# Editing a minibinder against a BolA family regulator

The site on this target, a BolA family transcriptional regulator from Pseudomonadota, posed a mixed chemical problem. Greasy side chains sat among histidines, amides and an arginine, so a binder had to cover nonpolar surface without stranding polar groups away from water. All structures and binding changes here were computed, and none was checked by measurement.

Target sequence: METSETSETSMVTPEDIKSWITEKLPCDYIELDGDGQHFQAVIVSPAFAGKNTIQQHRLVYDALGTRMHAQIHALSMKTYTPEDWAAR

Starting binder, 93 residues: QNPPVTLNFLLRMDMKGKPEVPPQSGTREQAKRAAELLVNLPEVQEILKRNDKPDDAGKEIRDFIRKKYKAKVEYDVDDKGNIWLLIEGFTLQ

Modelled complex:
């Protein structure tokens, strides 16, 4: 049983999470990967300037809002300012 | 007997010790259990009670968790006075 029409139910994709973040957070670069349960993000945003890592992560969680609570099982992230990204 | 789980997570608490966590690794339930464990430690509660300023409490809690659990911990205080802890390498039994 390798396929099913019911498999189209609301499984969260990396593209969903990417769209949800970029709706609220300006991103110079964003990469999302994941398997539907565990997701990994790299997020480059000018909004992170002058903020420590905790403040940067909070901006992402605020952008996701209730989706982080309701639809995203696990998300790890690396956050960069454009300046830090360029210097990496 | 379950093997220990190592977690990376972001924890928020107010000066009354009410936690909120999104998961970073492991399941959301494990991160929630870890946050509730940490907030309810007598040592953490005593730090919250004896400090008037969230920044002083956050610093003491960070240092306590670093020492007791050998975890990487950073803290910040938001403009509502909540203490945020980014905790990496925390082992939950």
């Amino acid at each position: 049983m390798e396929t099913s029409e019911t498999s189209e139910t609301s499984m969260v994709t990396p593209e969903d999470i990417k769209s949800w973040i970029t709706e609220k957070l300006p991103c110079d670069y964003i990469e999302l990967d994941g398997d539907g349960q565990h997701f990994q993000a790299v997020i480059v945003s000018p909004a992170f300037a002058g903020k420590n890592t905790i403040q940067q992560h909070r901006l992402v969680y605020d952008a996701l809002g209730t989706r982080m609570h309701a639809q995203i099982h696990a998300l790890s992230m690396k956050t960069y300012t454009p300046e830090d990204w360029a210097a990496r | 007997q379950n093997p220990p789980v190592t977690l990376n997570f972001l924890l928020r608490m107010d000066m009354k010790g009410k936690p909120e966590v999104p998961p970073q690794s492991g399941t959301r339930e494990q991160a929630k259990r870890a946050a509730e464990l940490l907030v309810n430690l007598p040592e953490v509660q005593e730090i919250l009670k004896r400090n008037d300023k969230p920044d002083d409490a956050g610093k003491e809690i960070r240092d306590f968790i670093r020492k007791k659990y050998k975890a990487k911990v950073e803290y910040d205080v938001d403009d509502k006075g909540n203490i945020w802890l980014l905790i990496e390498g925390f082992t939950l039994q």

## W84Y

Next to the starting design, the W84Y mutant was predicted to bind about equally well. On the binder's fourth strand, tyrosine covered target I54 and R58 as tryptophan had, and added a hydrogen bond to R58. That bond brought no evident benefit, and W84 stayed.

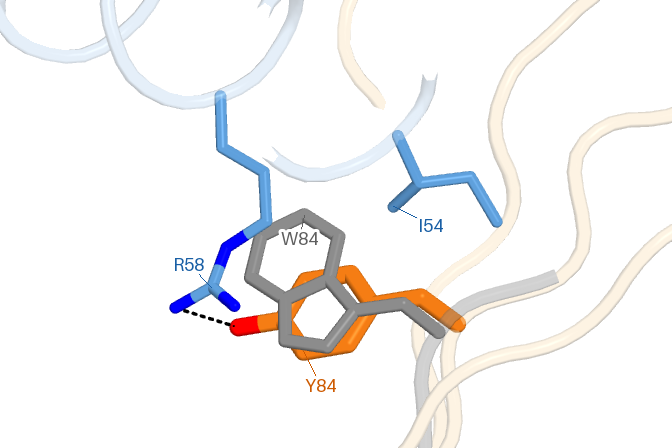
W84Y beside target I54 and R58, with the old side chain gray, the new one orange and target residues blue. Only one of the repeated predictions is pictured each time, with dashes for its possible hydrogen bonds; the description keeps to bonds found in a majority of the models.

## L10M

As for L10M, the modelled binding was much like that of the starting design. Leucine on the first strand lay against target I54 and Y61. Methionine is also hydrophobic, but this mutant gave no reliable structure to interpret, and the edit was set aside.

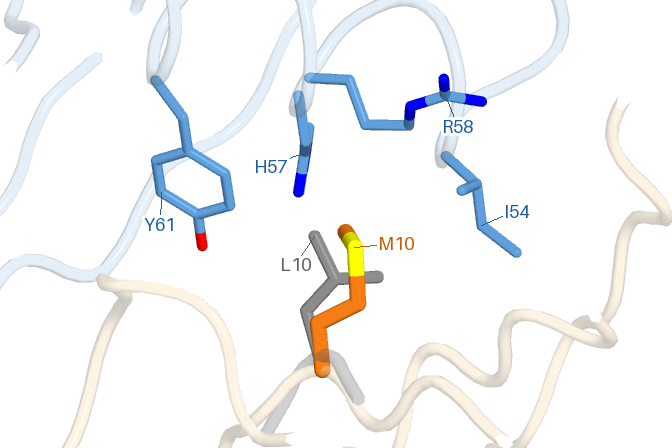
L10M with target I54, H57, R58 and Y61.

## P22W+P23Y

The P22W+P23Y mutant's predicted binding outperformed the starting design. On the second strand, P22 had rested on target Y61, whereas tryptophan spanned Y61, M68 and H69. P23 had only grazed target M68 and H73, while tyrosine settled against A74. Broader coverage by the rings plausibly helped, though neither edit was tested alone. This became the best design so far.

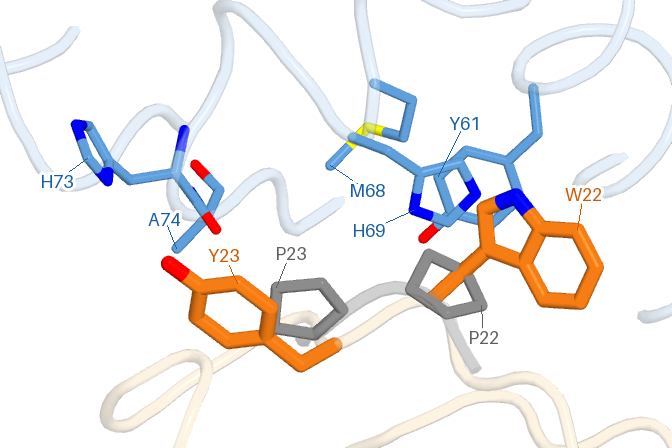
P22W+P23Y with target Y61, M68, H69, H73 and A74.

## L10V+Y23F+R28Q

For computed binding, L10V+Y23F+R28Q was beneficial, and all three edits were carried forward. Binder F23 lay against target H73 and A74 and made a backbone-to-backbone hydrogen bond with L75, as neighboring strands do. Binder D76 also gained a salt bridge to target R58.

There were losses too. V10 kept target Y61 but not I54, Q28 on the first helix gave up arginine's hydrogen bonds to the target backbone at H69 and I72, and binder Q24 lost its bonds to target H57 and Y61. No single edit could be credited.

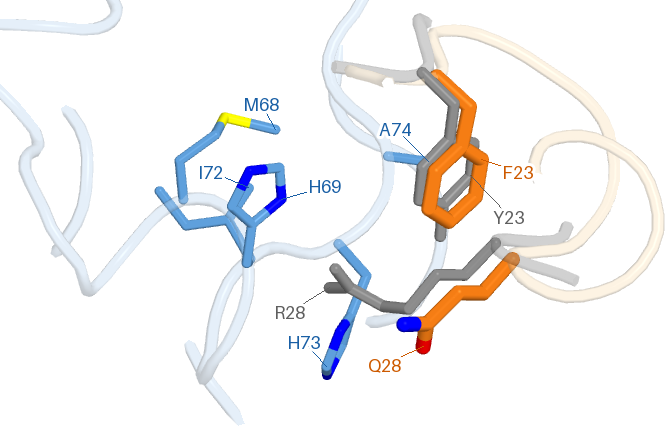
Y23F and R28Q with target M68, H69, I72, H73 and A74.

## W22Y+D76E

Swapping in W22Y+D76E gave a much weaker predicted binder, and both edits were dropped. D76, on the third strand, had hydrogen-bonded to target N52 and Q55 and paired with R58. Glutamate keeps the charge but reaches farther, and tyrosine offers less surface than W22. Either could have mattered, but there was no trustworthy pose to inspect.

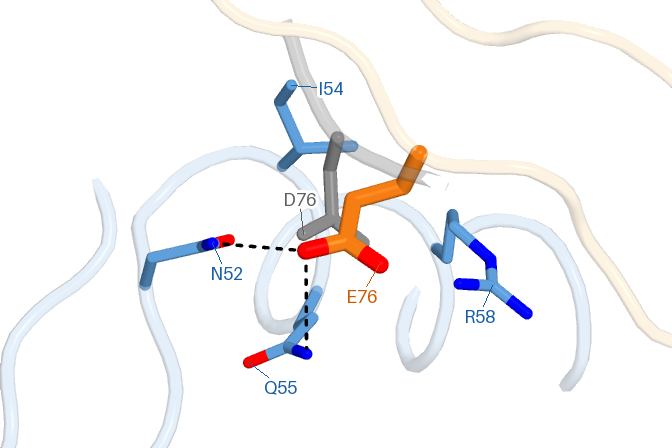
D76E with target N52, I54, Q55 and R58.

## E20N+L86F

With E20N+L86F, modelled binding deteriorated sharply relative to the best design so far. On the second strand, N20 touched target H69 without glutamate's hydrogen bond. On the fourth, F86 contacted target I54 and R58, where leucine had contacted T53 and I54. Binder F23 also lost its backbone bond to target L75, suggesting that the binder had shifted. Neither edit was kept.

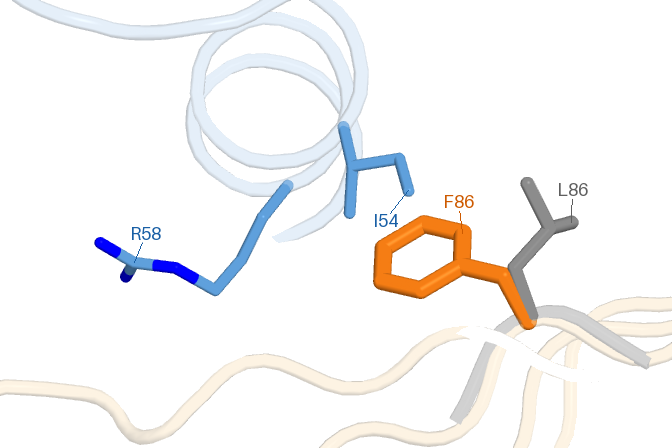
L86F with target I54 and R58, the old binder overlaid on the new pose.

## F23P

Next to the best design so far, the F23P mutant was predicted to bind better, so the original proline returned. It gave up contact with target H73 but kept A74 and the backbone bond to L75. Binder Q24 regained its hydrogen bonds to target H57 and Y61. Proline's restricted backbone may have helped position that neighbor in this setting.

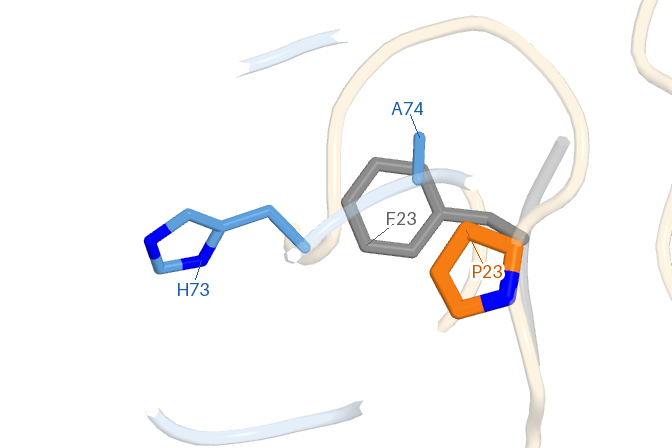
F23P with target H73 and A74.

## V10M+R12K

As for V10M+R12K, the mutant was computed to bind more tightly, and both edits were kept. Valine had reached only target Y61, while the longer, flexible methionine touched I54, H57 and Y61. Position 12, on the same strand, had no lasting target contact before or after. The binder's E20 hydrogen bond and D76 salt bridge both disappeared.

Better filling at position 10 was a plausible explanation, but the edits came together, and methionine had shown no advantage over leucine in the starting design.

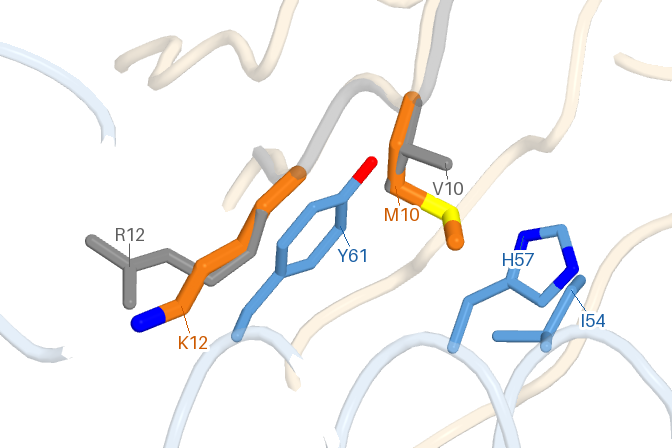
V10M+R12K with target I54, H57 and Y61.

## P23I+E74M

The P23I+E74M mutant's predicted binding roughly matched the best design so far. Isoleucine preserved proline's contact with target A74 and its backbone bond to L75. On the third strand, binder E74 had skimmed target I54, and methionine met T53 instead. With no clear gain, neither was adopted.

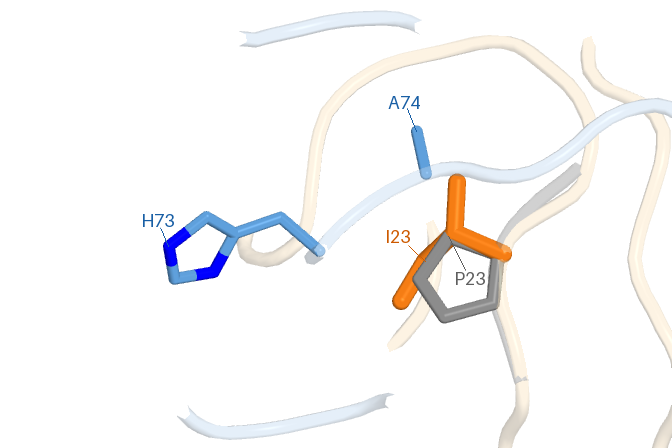
P23I with target H73 and A74.

## Y75E+D76L

For modelled binding, Y75E+D76L was very harmful, and the pair was discarded. Binder Y75 had hardly reached target I54, but D76 had hydrogen-bonded to Q55, which a leucine side chain cannot do. Replacing tyrosine with a charge might also have unsettled the binder's fold. Without a dependable structure, both ideas remained guesses.

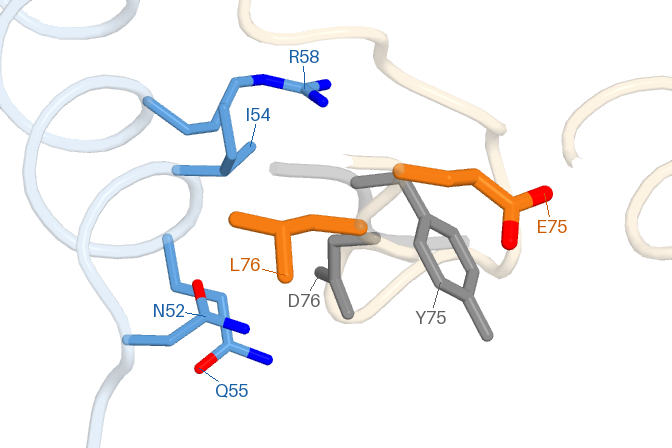
Y75E+D76L with target N52, I54, Q55 and R58.

## Q24S+D78F+W84M

Swapping in Q24S+D78F+W84M produced a weaker predicted binder, which was not kept. From its loop, Q24 had hydrogen-bonded to target H57 and Y61 and leaned on L75 and S76. The shorter serine kept only S76. F78, on the third strand, made fuller contact with target R58 than aspartate had, and M84 retained I54 and R58. Losing glutamine's reach was a likely cost, apparently not repaid by new binder hydrogen bonds to target M68 and H69.

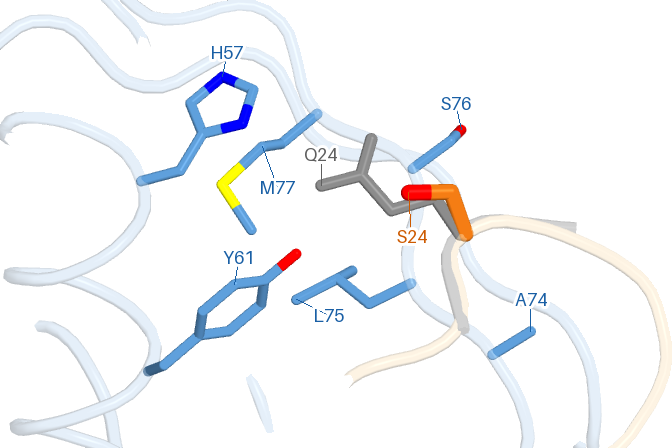
Q24S with target H57, Y61, A74, L75, S76 and M77.

## P23K+L86M

With P23K+L86M, computed binding fell far below the best design so far, and both edits were dropped. Lysine kept proline's contacts, touched target H73 and hydrogen-bonded to H38. Methionine reached target T53 and H57 as well as leucine's I54. These added contacts did not explain the loss.

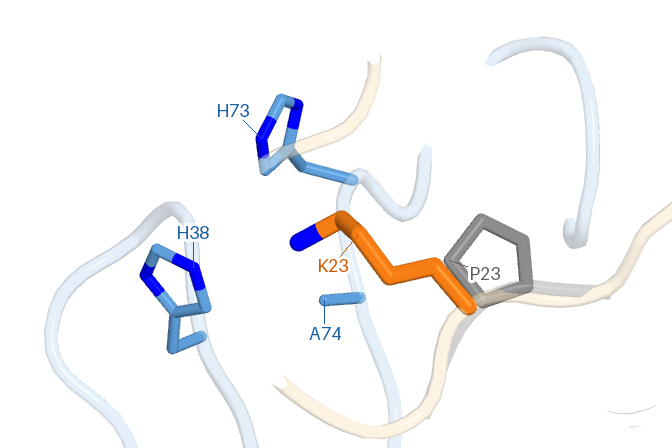
P23K with target H38, H73 and A74.

## D78A+L86Q

Next to the best design so far, the D78A+L86Q mutant was predicted to bind far worse and was discarded. Position 78 stayed marginal to target R58. Q86 still touched target I54, but put a polar amide against a hydrocarbon side chain, probably a poor match. Binder Q24 also lost its bond to target H57.

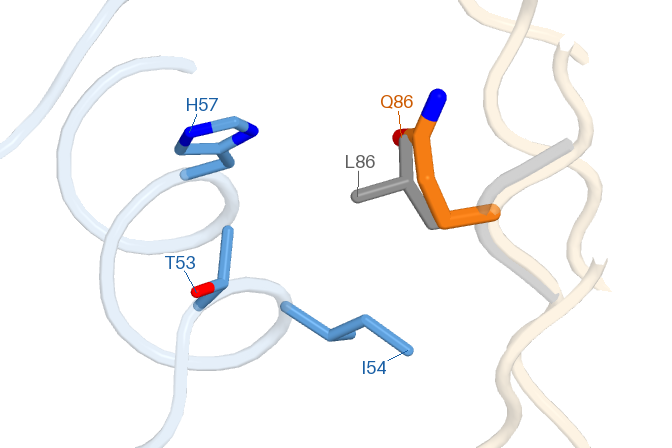
L86Q with target T53, I54 and H57.

## Q28K

As for Q28K, expected binding was essentially unchanged, so glutamine stayed. Both residues hydrogen-bonded to the backbone of target H69 and lay against H73, with lysine bonding to H73 through backbone atoms. The added positive charge seemed to contribute little.

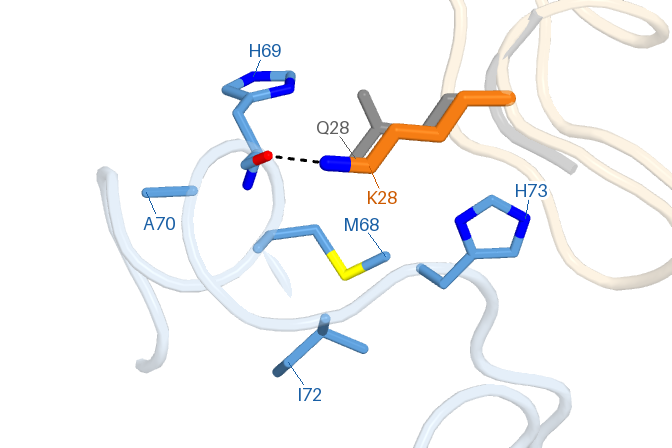
Q28K with target M68, H69, A70, I72 and H73.

## W22Y+W84M

The W22Y+W84M mutant's predicted binding badly underperformed the best design so far, and both tryptophans stayed. Y22 still touched target Y61 and H69, but lost M68 and tryptophan's hydrogen bond to H69. M84 kept target I54 and R58 without a flat ring to lay over them. Reduced coverage was plausible at either position, and each edit had already appeared in a weaker predicted binder.

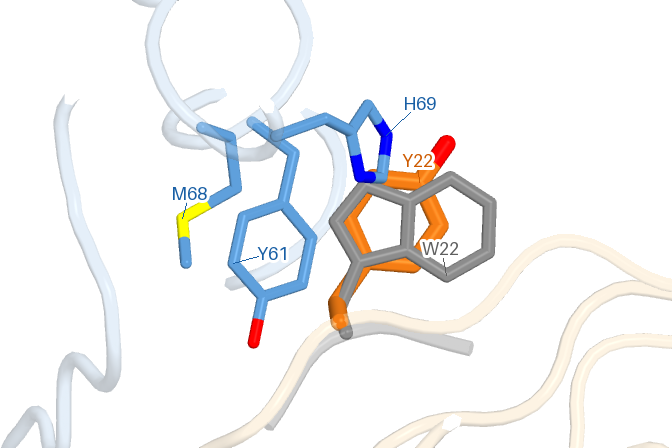
W22Y with target Y61, M68 and H69.

## P23Q+D76T

For computed binding, P23Q+D76T was strongly detrimental, and neither edit was kept. Glutamine retained proline's contacts and added a hydrogen bond to the backbone of target H73. Threonine kept target I54 but lost aspartate's contact and hydrogen bond with Q55. That made D76T a reasonable suspect, though the pair was never separated.

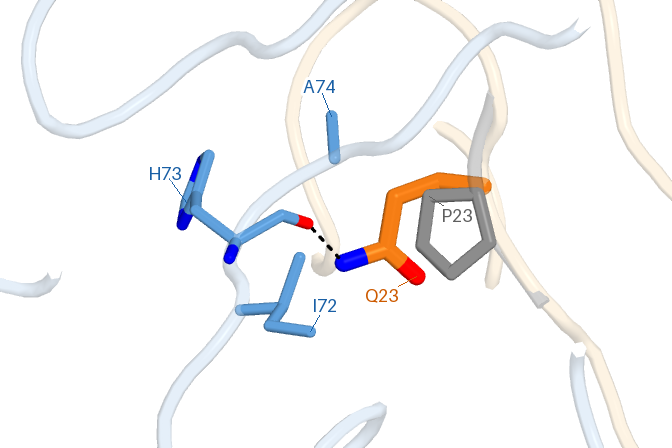
P23Q with target I72, H73 and A74.

## P23I+L86W

Swapping in P23I+L86W left a far weaker predicted binder, which was discarded. I23 again preserved proline's contacts, and tryptophan spread from target I54 onto T53 and H57. Because P23I had been tolerated alongside E74M, L86W was the likelier cause. Its bulk may have fitted poorly, although the contacts alone did not show this.

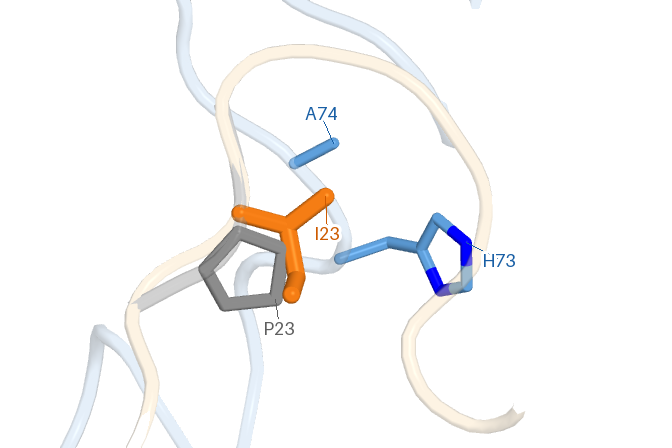
P23I with target H73 and A74.

## L41E

With L41E, modelled binding remained about level with the best design so far. This binder loop position had no persistent target contact as leucine or glutamate, which probably explained the indifference. Leucine stayed.

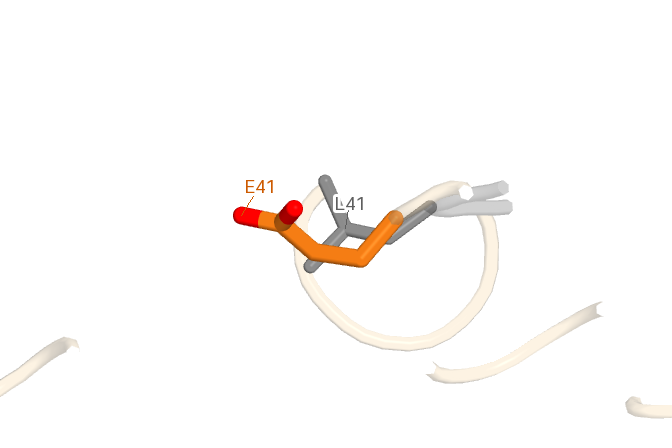
L41E, with no target residue near enough to draw.

## The resulting binder

The best design overall came from the V10M+R12K step and differed from the start by L10M+R12K+P22W+R28Q. It was predicted to bind far better than the start, with a confidently modelled interface.

Final sequence: QNPPVTLNFMLKMDMKGKPEVWPQSGTQEQAKRAAELLVNLPEVQEILKRNDKPDDAGKEIRDFIRKKYKAKVEYDVDDKGNIWLLIEGFTLQ

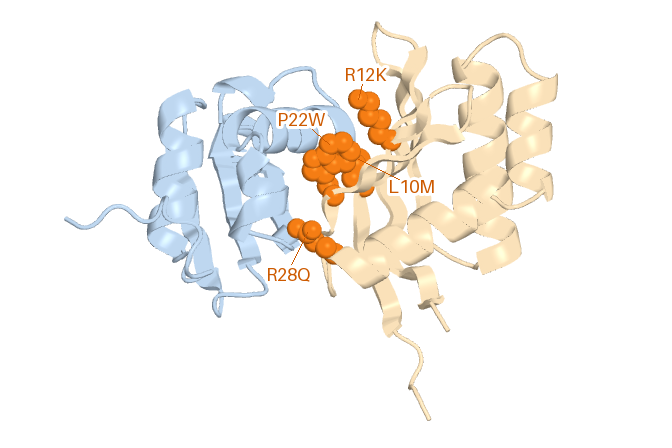
The final complex, with the target pale blue, the binder pale orange and side chains that differ from the start as orange spheres.

## What this target wants

The predictions favored nonpolar coverage of the target's helical residues. Binder M10 met target I54, H57 and Y61, W22 spanned Y61, M68 and H69, and W84 covered I54 and R58, where tyrosine also served. Leucine was preferred at binder position 86, against target I54. Every mutant replacing it had much weaker predicted binding, though each carried a second edit.

On the polar side, the models favored binder Q24 reaching target H57 and Y61, D76 bonding to Q55, and glutamine or lysine at 28 beside H69 and H73. At binder position 23, proline, or possibly isoleucine, suited target A74 while keeping the backbone bond to L75.

With the caveat that these edits came in combinations, the predictions argued against shrinking W22 or Q24, replacing D76, placing methionine at 84, putting long polar side chains at 23, and adding bulk or polarity at 86. Extra contacts alone were a poor guide to better predicted binding.